# Side-chain choices for a minibinder against a bacterial isomerase

The surface this binder covers on 5-carboxymethyl-2-hydroxymuconate isomerase, from Betaproteobacteria, is made mostly of loops and neighboring helices. It combines a hydrophobic patch with charged side chains and exposed backbone.

Target sequence: MPHLNIEYSKNLSGFNPRLALQQLNNALIESGHFVEGDIQSRAIGFDDFLIGNVDEGRAFIHIKLRLLSGRSAEVKKSLSDALIQALKIDNPQQLNISIRAEIIDIDRGSYGSKNVAS

The 94-residue starting minibinder: QDYSELEAAAEQPNAYGEVEIDLAGKAGTYPVIRVEFDGAHAFIRYASKEPIPLDAKVIARFRVASLEYLADAEVVEDDPDEKIVRILRMVRLN

This is the structural model for those sequences.
């Protein structure tokens, strides 16, 4: 059920998006709120990005976690904190890296799902 | 809590039956889809269209293979067609 996305600026030479996905999925598993196999995560890097009006020295990582609605604000805040804490970022370029996480409710009335078993 | 016995029982063919879920004295019985494990947690996934509040505390009575358990559990998923509870503590009844 939970869908996790990482969006990041490609100027991060010390960032391994595959490793980051593992770190974030492990944090979600450890939270006890999700079954391991239900966690679907992916990452996309941006060649073209801008933070304010400065072209150098800045980078971002933005985490989005989409869940069916109904969890408390307290649970959602604990999840965003856990995701932020789970990222271990090497910064050999000494960039100013903005790391943000948000929790987004999925509208349960319009959410569709299907499984194809092998 | 040690889930190794339950995990081994869940590996048997045709291991799953039903779970009785009791929320605040209202009980329902539902088919178990599977019991799932991640090293630290155990979960019961069951088929139900009956809404149940996320984070609610429930009492679960269930059988896996020949083993019968009573558990305190917490609702972690309320999908329209299936629910998931996380086992907080459990005792074997037989």
């Amino acid at each position: 059920m939970p869908h996790l996305n990482i969006e990041y600026s490609k100027n991060l030479s010390g960032f391994n998006p595959r490793l980051a996905l593992q770190q974030l999925n492990n944090a979600l598993i450890e939270s006890g709120h999700f079954v391991e196999g239900d966690i679907q995560s992916r990452a996309i890097g941006f060649d073209d990005f801008l933070i304010g009006n400065v072209d150098e020295g800045r980078a971002f990582i933005h985490i989005k976690l989409r869940l069916l609605s109904g969890r408390s604000a307290e649970v959602k805040k604990s999840l965003s904190d856990a995701l932020i804490q789970a990222l271990k970022i090497d910064n050999p370029q000494q960039l100013n890296i903005s790391i943000r996480a948000e929790i987004i409710d999925i509208d349960r009335g319009s959410y569709g799902s299907k499984n194809v078993a092998s | 809590q040690d889930y190794s016995e339950l995990e081994a029982a869940a590996e048997q063919p045709n291991a799953y039956g039903e779970v009785e879920i009791d929320l605040a004295g209202k009980a329902g019985t539902y088919p178990v889809i599977r019991v799932e494990f991640d090293g630290a947690h155990a979960f019961i996934r069951y088929a139900s269209k009956e809404p149940i509040p996320l984070d609610a505390k429930v009492i679960a009575r269930f059988r896996v293979a020949s083993l019968e358990y009573l558990a305190d559990a917490e609702v972690v998923e309320d999908d329209p067609d299936e629910k998931i509870v996380r086992i907080l503590r459990m005792v074997r009844l037989n």

All structures and binding changes here are computational predictions, with nothing measured at the bench. Each variant makes one substitution in the parent sequence, meaning the best design so far, and is compared with it.

## The sheet facing the target's G32–V35 loop

The first variant is F to H at position 43, in binder strand 4, where the phenylalanine rests against target G32, F34 and V35. For this substitution, the predicted binding verdict is strongly unfavorable. No reliable bound arrangement emerges, so there are no new contacts to inspect. A smaller, more polar ring is probably a poor match for this greasy patch.

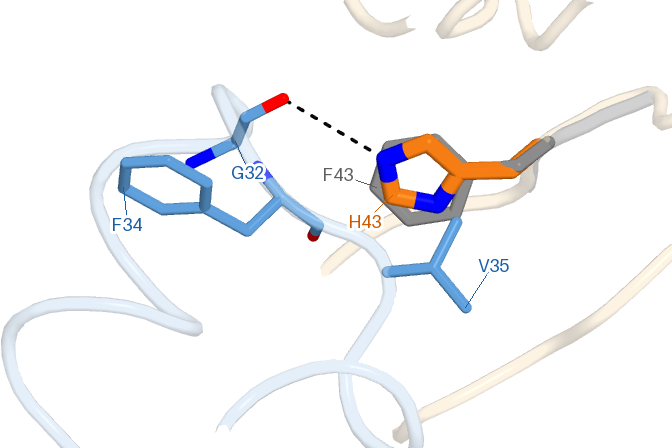
F to H at binder position 43, with the old side chain in gray, the new one in orange, and target G32, F34 and V35 in blue. Throughout, dashed lines are the polar contacts of just the one model drawn; the description keeps to bonds found in a majority of the models.

Next is E to F at position 36, replacing a strand 3 glutamate that lies against target V35. This variant probably binds much less strongly, according to the prediction, and its placement on the target is uncertain. A hydrophobic neighbor does not guarantee room for a ring, and the flexible glutamate may simply fit better.

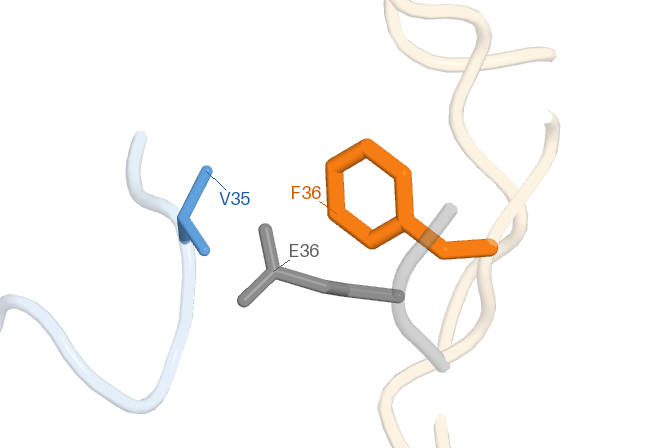
E to F at binder position 36, beside target V35.

Binder R86, in strand 7, touches target G32 and hydrogen bonds to its backbone. With R to P at position 86, modelled affinity comes out far behind the parent sequence. The complex cannot be placed with confidence. Proline cannot donate that hydrogen bond, and it may also distort the strand.

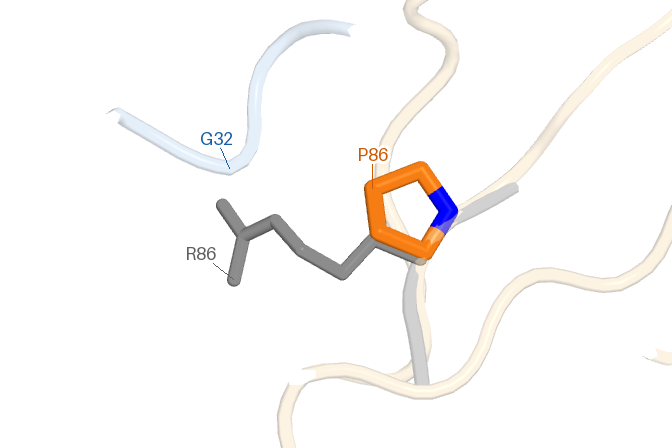
R to P at binder position 86, near target G32.

In the same strand, I to V at position 84 shortens a side chain that meets target V35. The affinity forecast is a decline from the parent sequence, with no dependable structure to examine. Valine keeps the branched hydrophobic character, so the likely problem is reach.

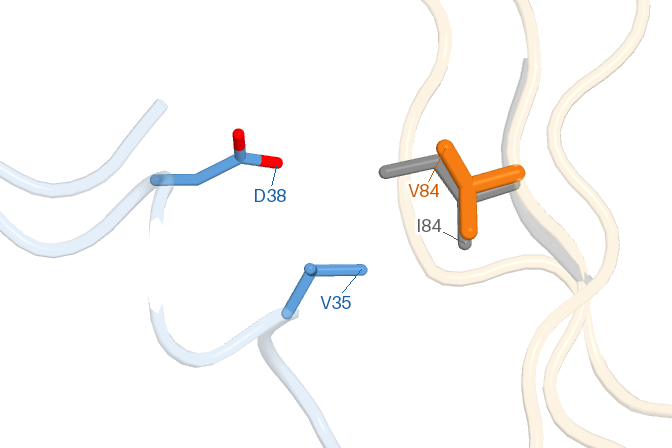
I to V at binder position 84, with target V35 and D38.

## Strands 6 and 7 and their target neighbors

E to T at position 77 changes a strand 6 residue that only grazes target M1 and L68. Here's the deal with this variant: it is predicted to bind far worse. Its docking is unresolved, and those faint original contacts do not explain so large a loss.

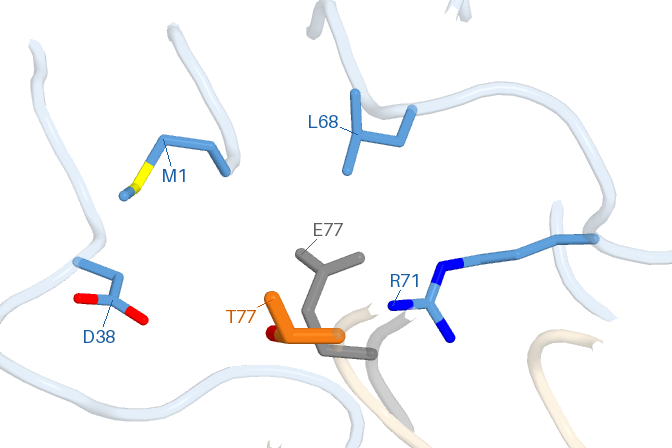
E to T at binder position 77, among target M1, D38, L68 and R71.

Next door, V to Y at position 76 replaces a valine that sits against target H33 while its backbone hydrogen bonds to target R71. With tyrosine in place, the binder is expected to bind much worse. No trustworthy complex results. The large ring plausibly crowds the space by H33 and pulls the backbone out of position.

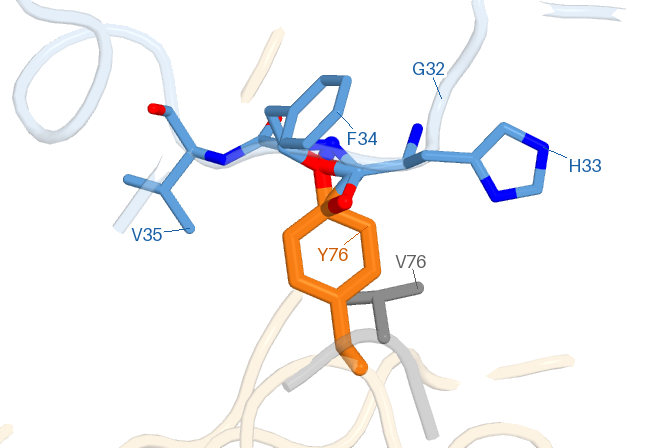
V to Y at binder position 76, alongside target G32, H33, F34 and V35.

E to M at position 77 puts a long, uncharged side chain where glutamate skims target M1 and L68. The computed verdict on binding is heavily unfavorable, and the binding geometry is uncertain. Since methionine retains length and flexibility, the carboxylate itself may be what matters.

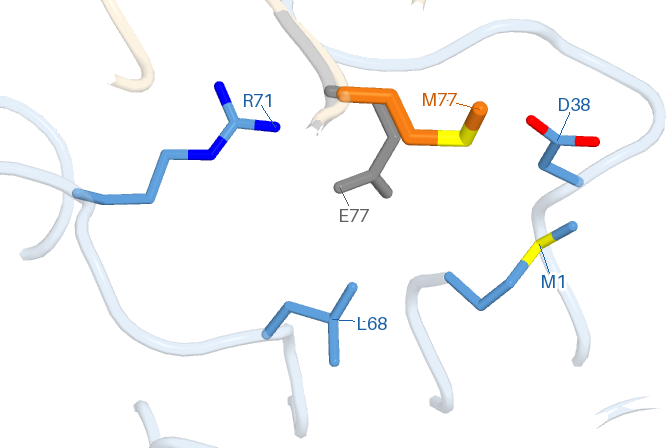
E to M at binder position 77, with target M1, D38, L68 and R71.

R to M at position 86 again replaces the arginine that contacts target G32 and bonds to its backbone. This variant is predicted to bind less strongly, and has no well-defined placement. Methionine cannot supply the hydrogen bond either, but it suits a strand better than proline, which could explain the milder penalty.

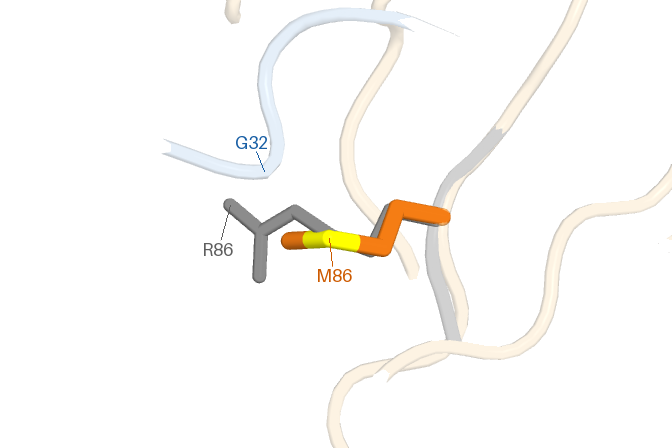
R to M at binder position 86, beside target G32.

Binder D78, in strand 6, engages target R108 through a salt bridge, a backbone hydrogen bond and close packing. With D to L at position 78, computed affinity falls far behind the parent sequence, which is still the starting design. The new contacts cannot be read reliably, but removing the arginine's negative partner is a likely cause.

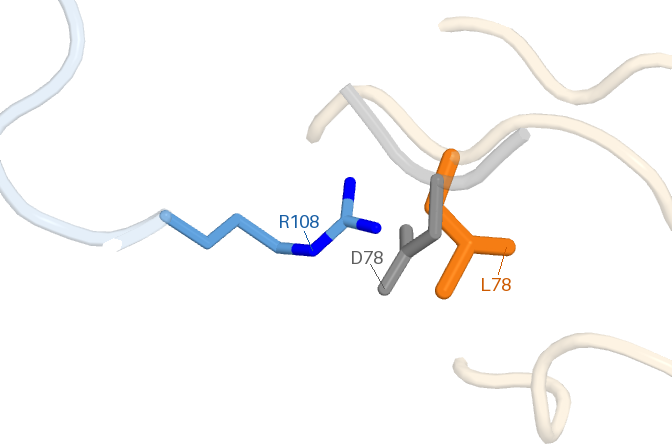
D to L at binder position 78, next to target R108.

## Strand 3 and the target backbone

D to S at position 38 changes a binder aspartate that leans on target I29. The predicted affinity shows an improvement over the parent sequence. Serine hydrogen bonds to the backbone of target E36, while binder H41 trades its packing against target E30 for a hydrogen bond to that residue's backbone. A small neutral hydroxyl probably suits this acidic neighborhood better than another negative charge. S38 is carried forward.

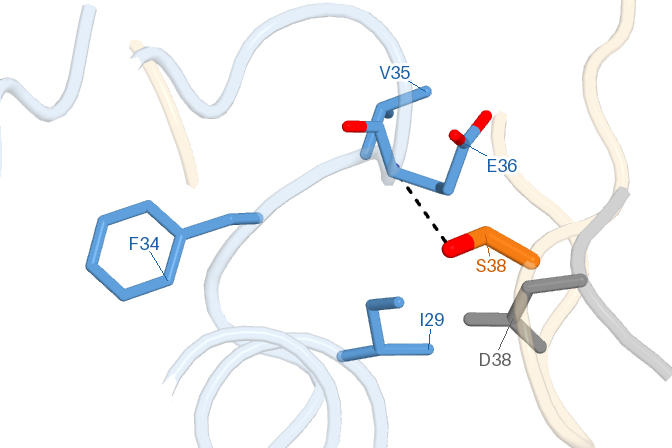
D to S at binder position 38, with target I29, F34, V35 and E36.

## The target's N terminus, R108 and hydrophobic patch

In the updated parent sequence, binder E77 hydrogen bonds to the backbone of target M1. So what happens with E to P at position 77? The variant is modelled as binding far worse, without a credible docked structure. Proline lacks the carboxylate for that bond and may also bend strand 6.

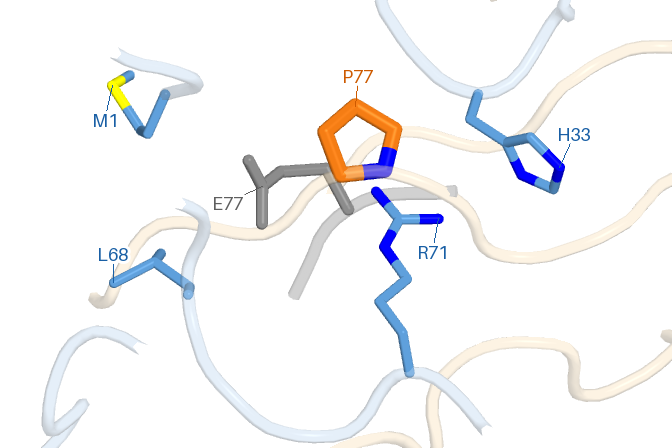
E to P at binder position 77, among target M1, H33, L68 and R71.

D to L at position 78 comes up again, now alongside binder S38, with the aspartate holding target R108 as before. With leucine in place, expected binding is much worse. This time the contacts are readable: the backbone hydrogen bond and packing survive, but the salt bridge is gone. That points to charge pairing as the aspartate's main contribution.

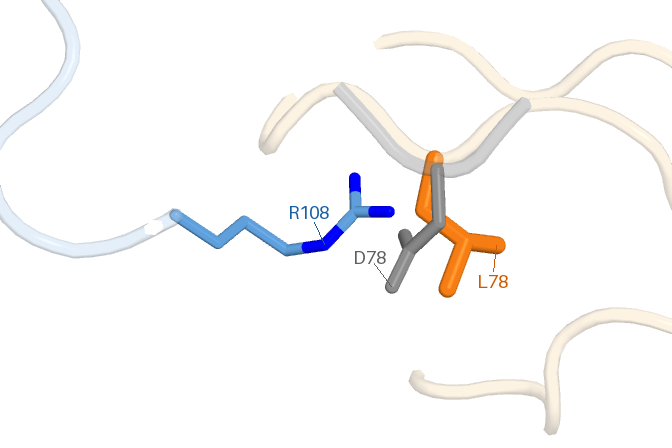
D to L at binder position 78, shown with target R108.

F to W at position 43 enlarges the ring covering target G32, F34 and V35. Here the predicted binding verdict is sharply unfavorable, and the binder finds no convincing position. Taken with the histidine result, this suggests that aromatic character alone is insufficient and that size and shape matter too.

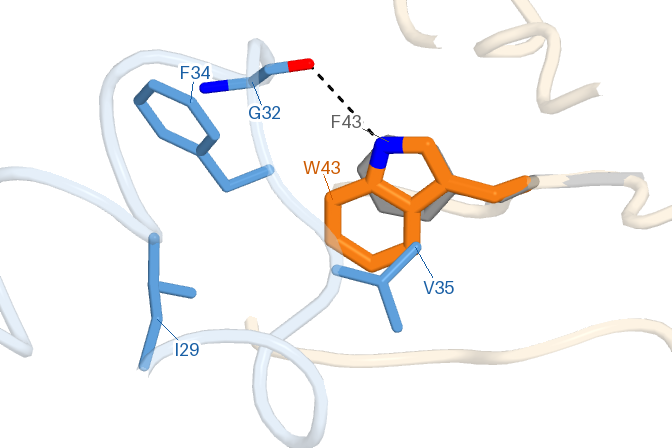
F to W at binder position 43, against target I29, G32, F34 and V35.

## The target's R71–V75 stretch and G32–V35 loop

D to E at position 55 lengthens a strand 5 side chain that only brushes target H33, R71, S72 and V75. This variant is predicted to bind much more strongly. The glutamate settles against target R71, S72 and V75 and hydrogen bonds to both the backbone and side chain of S72. Binder E77 also gains a salt bridge with target R71. The extra methylene apparently brings the same charge within reach of its partners, and E55 joins the parent sequence.

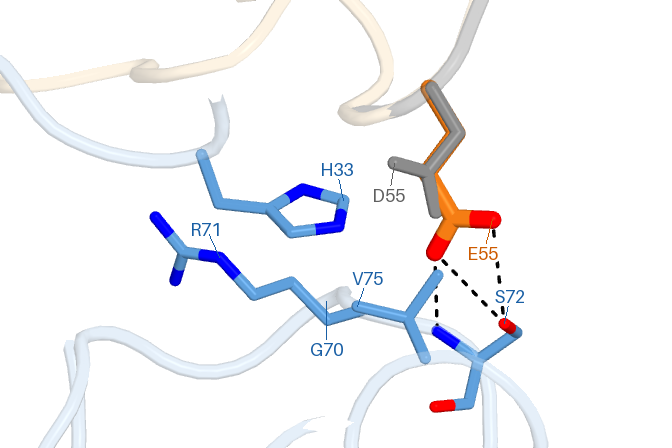
D to E at binder position 55, with target H33, G70, R71, S72 and V75.

F to E at position 43 puts an acid in place of the ring lying over target G32, F34 and V35. Set against the new parent sequence, its modelled affinity comes out far behind. The bound structure is uncertain, but glutamate probably sacrifices hydrophobic contact while placing a charge where it is costly to bury.

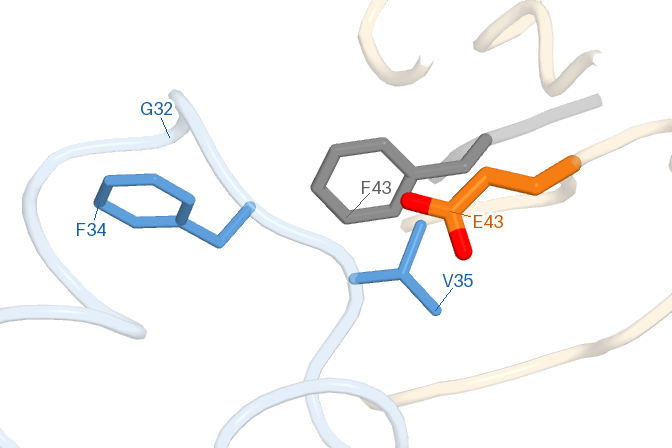
F to E at binder position 43, facing target G32, F34 and V35.

## Strand 6 near target M1 and L68

D to E at position 79 extends an aspartate that has only marginal contact with target L68 and S113. The affinity prediction is an improvement over the parent sequence. Glutamate nestles against target L68 and Y111 and hydrogen bonds to Y111 and the backbone of target M1. Binder P80 now meets Y111 too. Added reach again seems the likely reason, and E79 is kept.

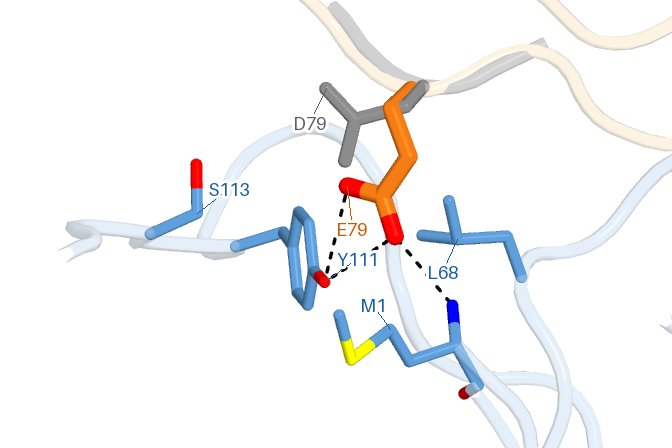
D to E at binder position 79, among target M1, L68, Y111 and S113.

E to V at position 77 replaces a glutamate that now both bonds to the target M1 backbone and pairs with target R71. The upshot for this variant is that it is expected to bind worse. Valine makes only glancing contact with target H33 and R71, and binder D78 loses its packing against target R108. Losing the carboxylate's polar interactions is a plausible cause, consistent with the threonine, methionine and proline results. E77 stays.

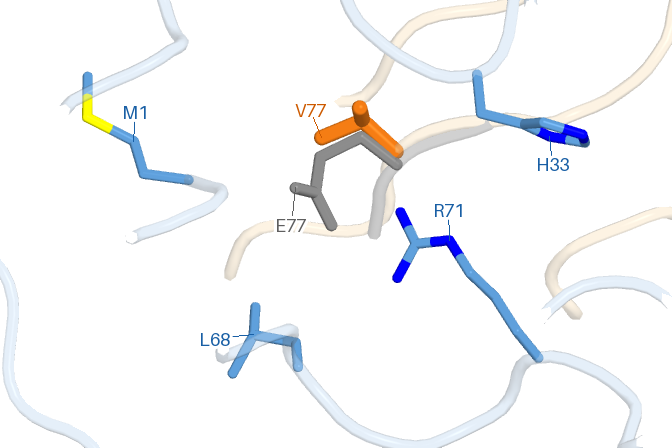
E to V at binder position 77, with target M1, H33, L68 and R71.

## The interface as a whole

The best design combines D to S at position 38, D to E at position 55 and D to E at position 79. It is predicted to bind far better than the starting design, and its interface is modelled with confidence.

Final sequence: QDYSELEAAAEQPNAYGEVEIDLAGKAGTYPVIRVEFSGAHAFIRYASKEPIPLEAKVIARFRVASLEYLADAEVVEDEPDEKIVRILRMVRLN

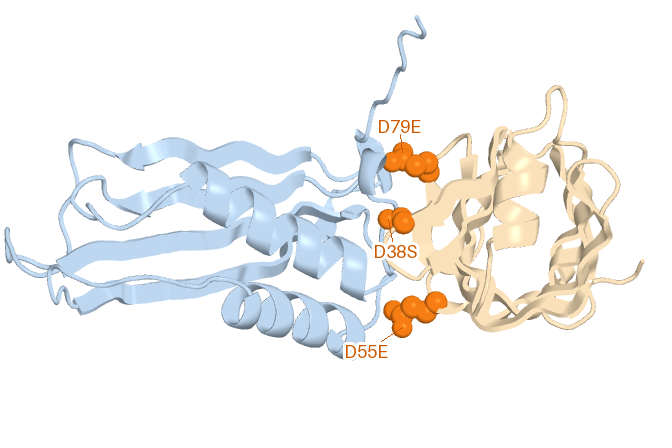
The whole final complex, with the target in pale blue, the binder in pale orange, and side chains that differ from the start as orange spheres.

At the target's G32–V35 loop, the predictions favor a close fit: phenylalanine at binder position 43, isoleucine at 84 and glutamate at 36. Around that patch they favor side chains that can hydrogen bond to target backbone, namely arginine at 86 and a small, neutral serine at 38. Binder H41, R45 (paired with target D38) and L54 (against target G70 and R71) also make contacts, though no variant tests them.

Along strands 5 and 6, the predictions favor a compact valine at 76 and acids long enough to meet their partners. That means glutamate at 55 for target S72, glutamate at 77 for target M1 and R71, aspartate at 78 for target R108, and glutamate at 79 for target M1 and Y111. They argue against proline at binder positions 77 and 86, bulky rings at 36 and 76, a shorter side chain at 84, a larger or more polar one at 43, and removing the negative charge at 77 or 78.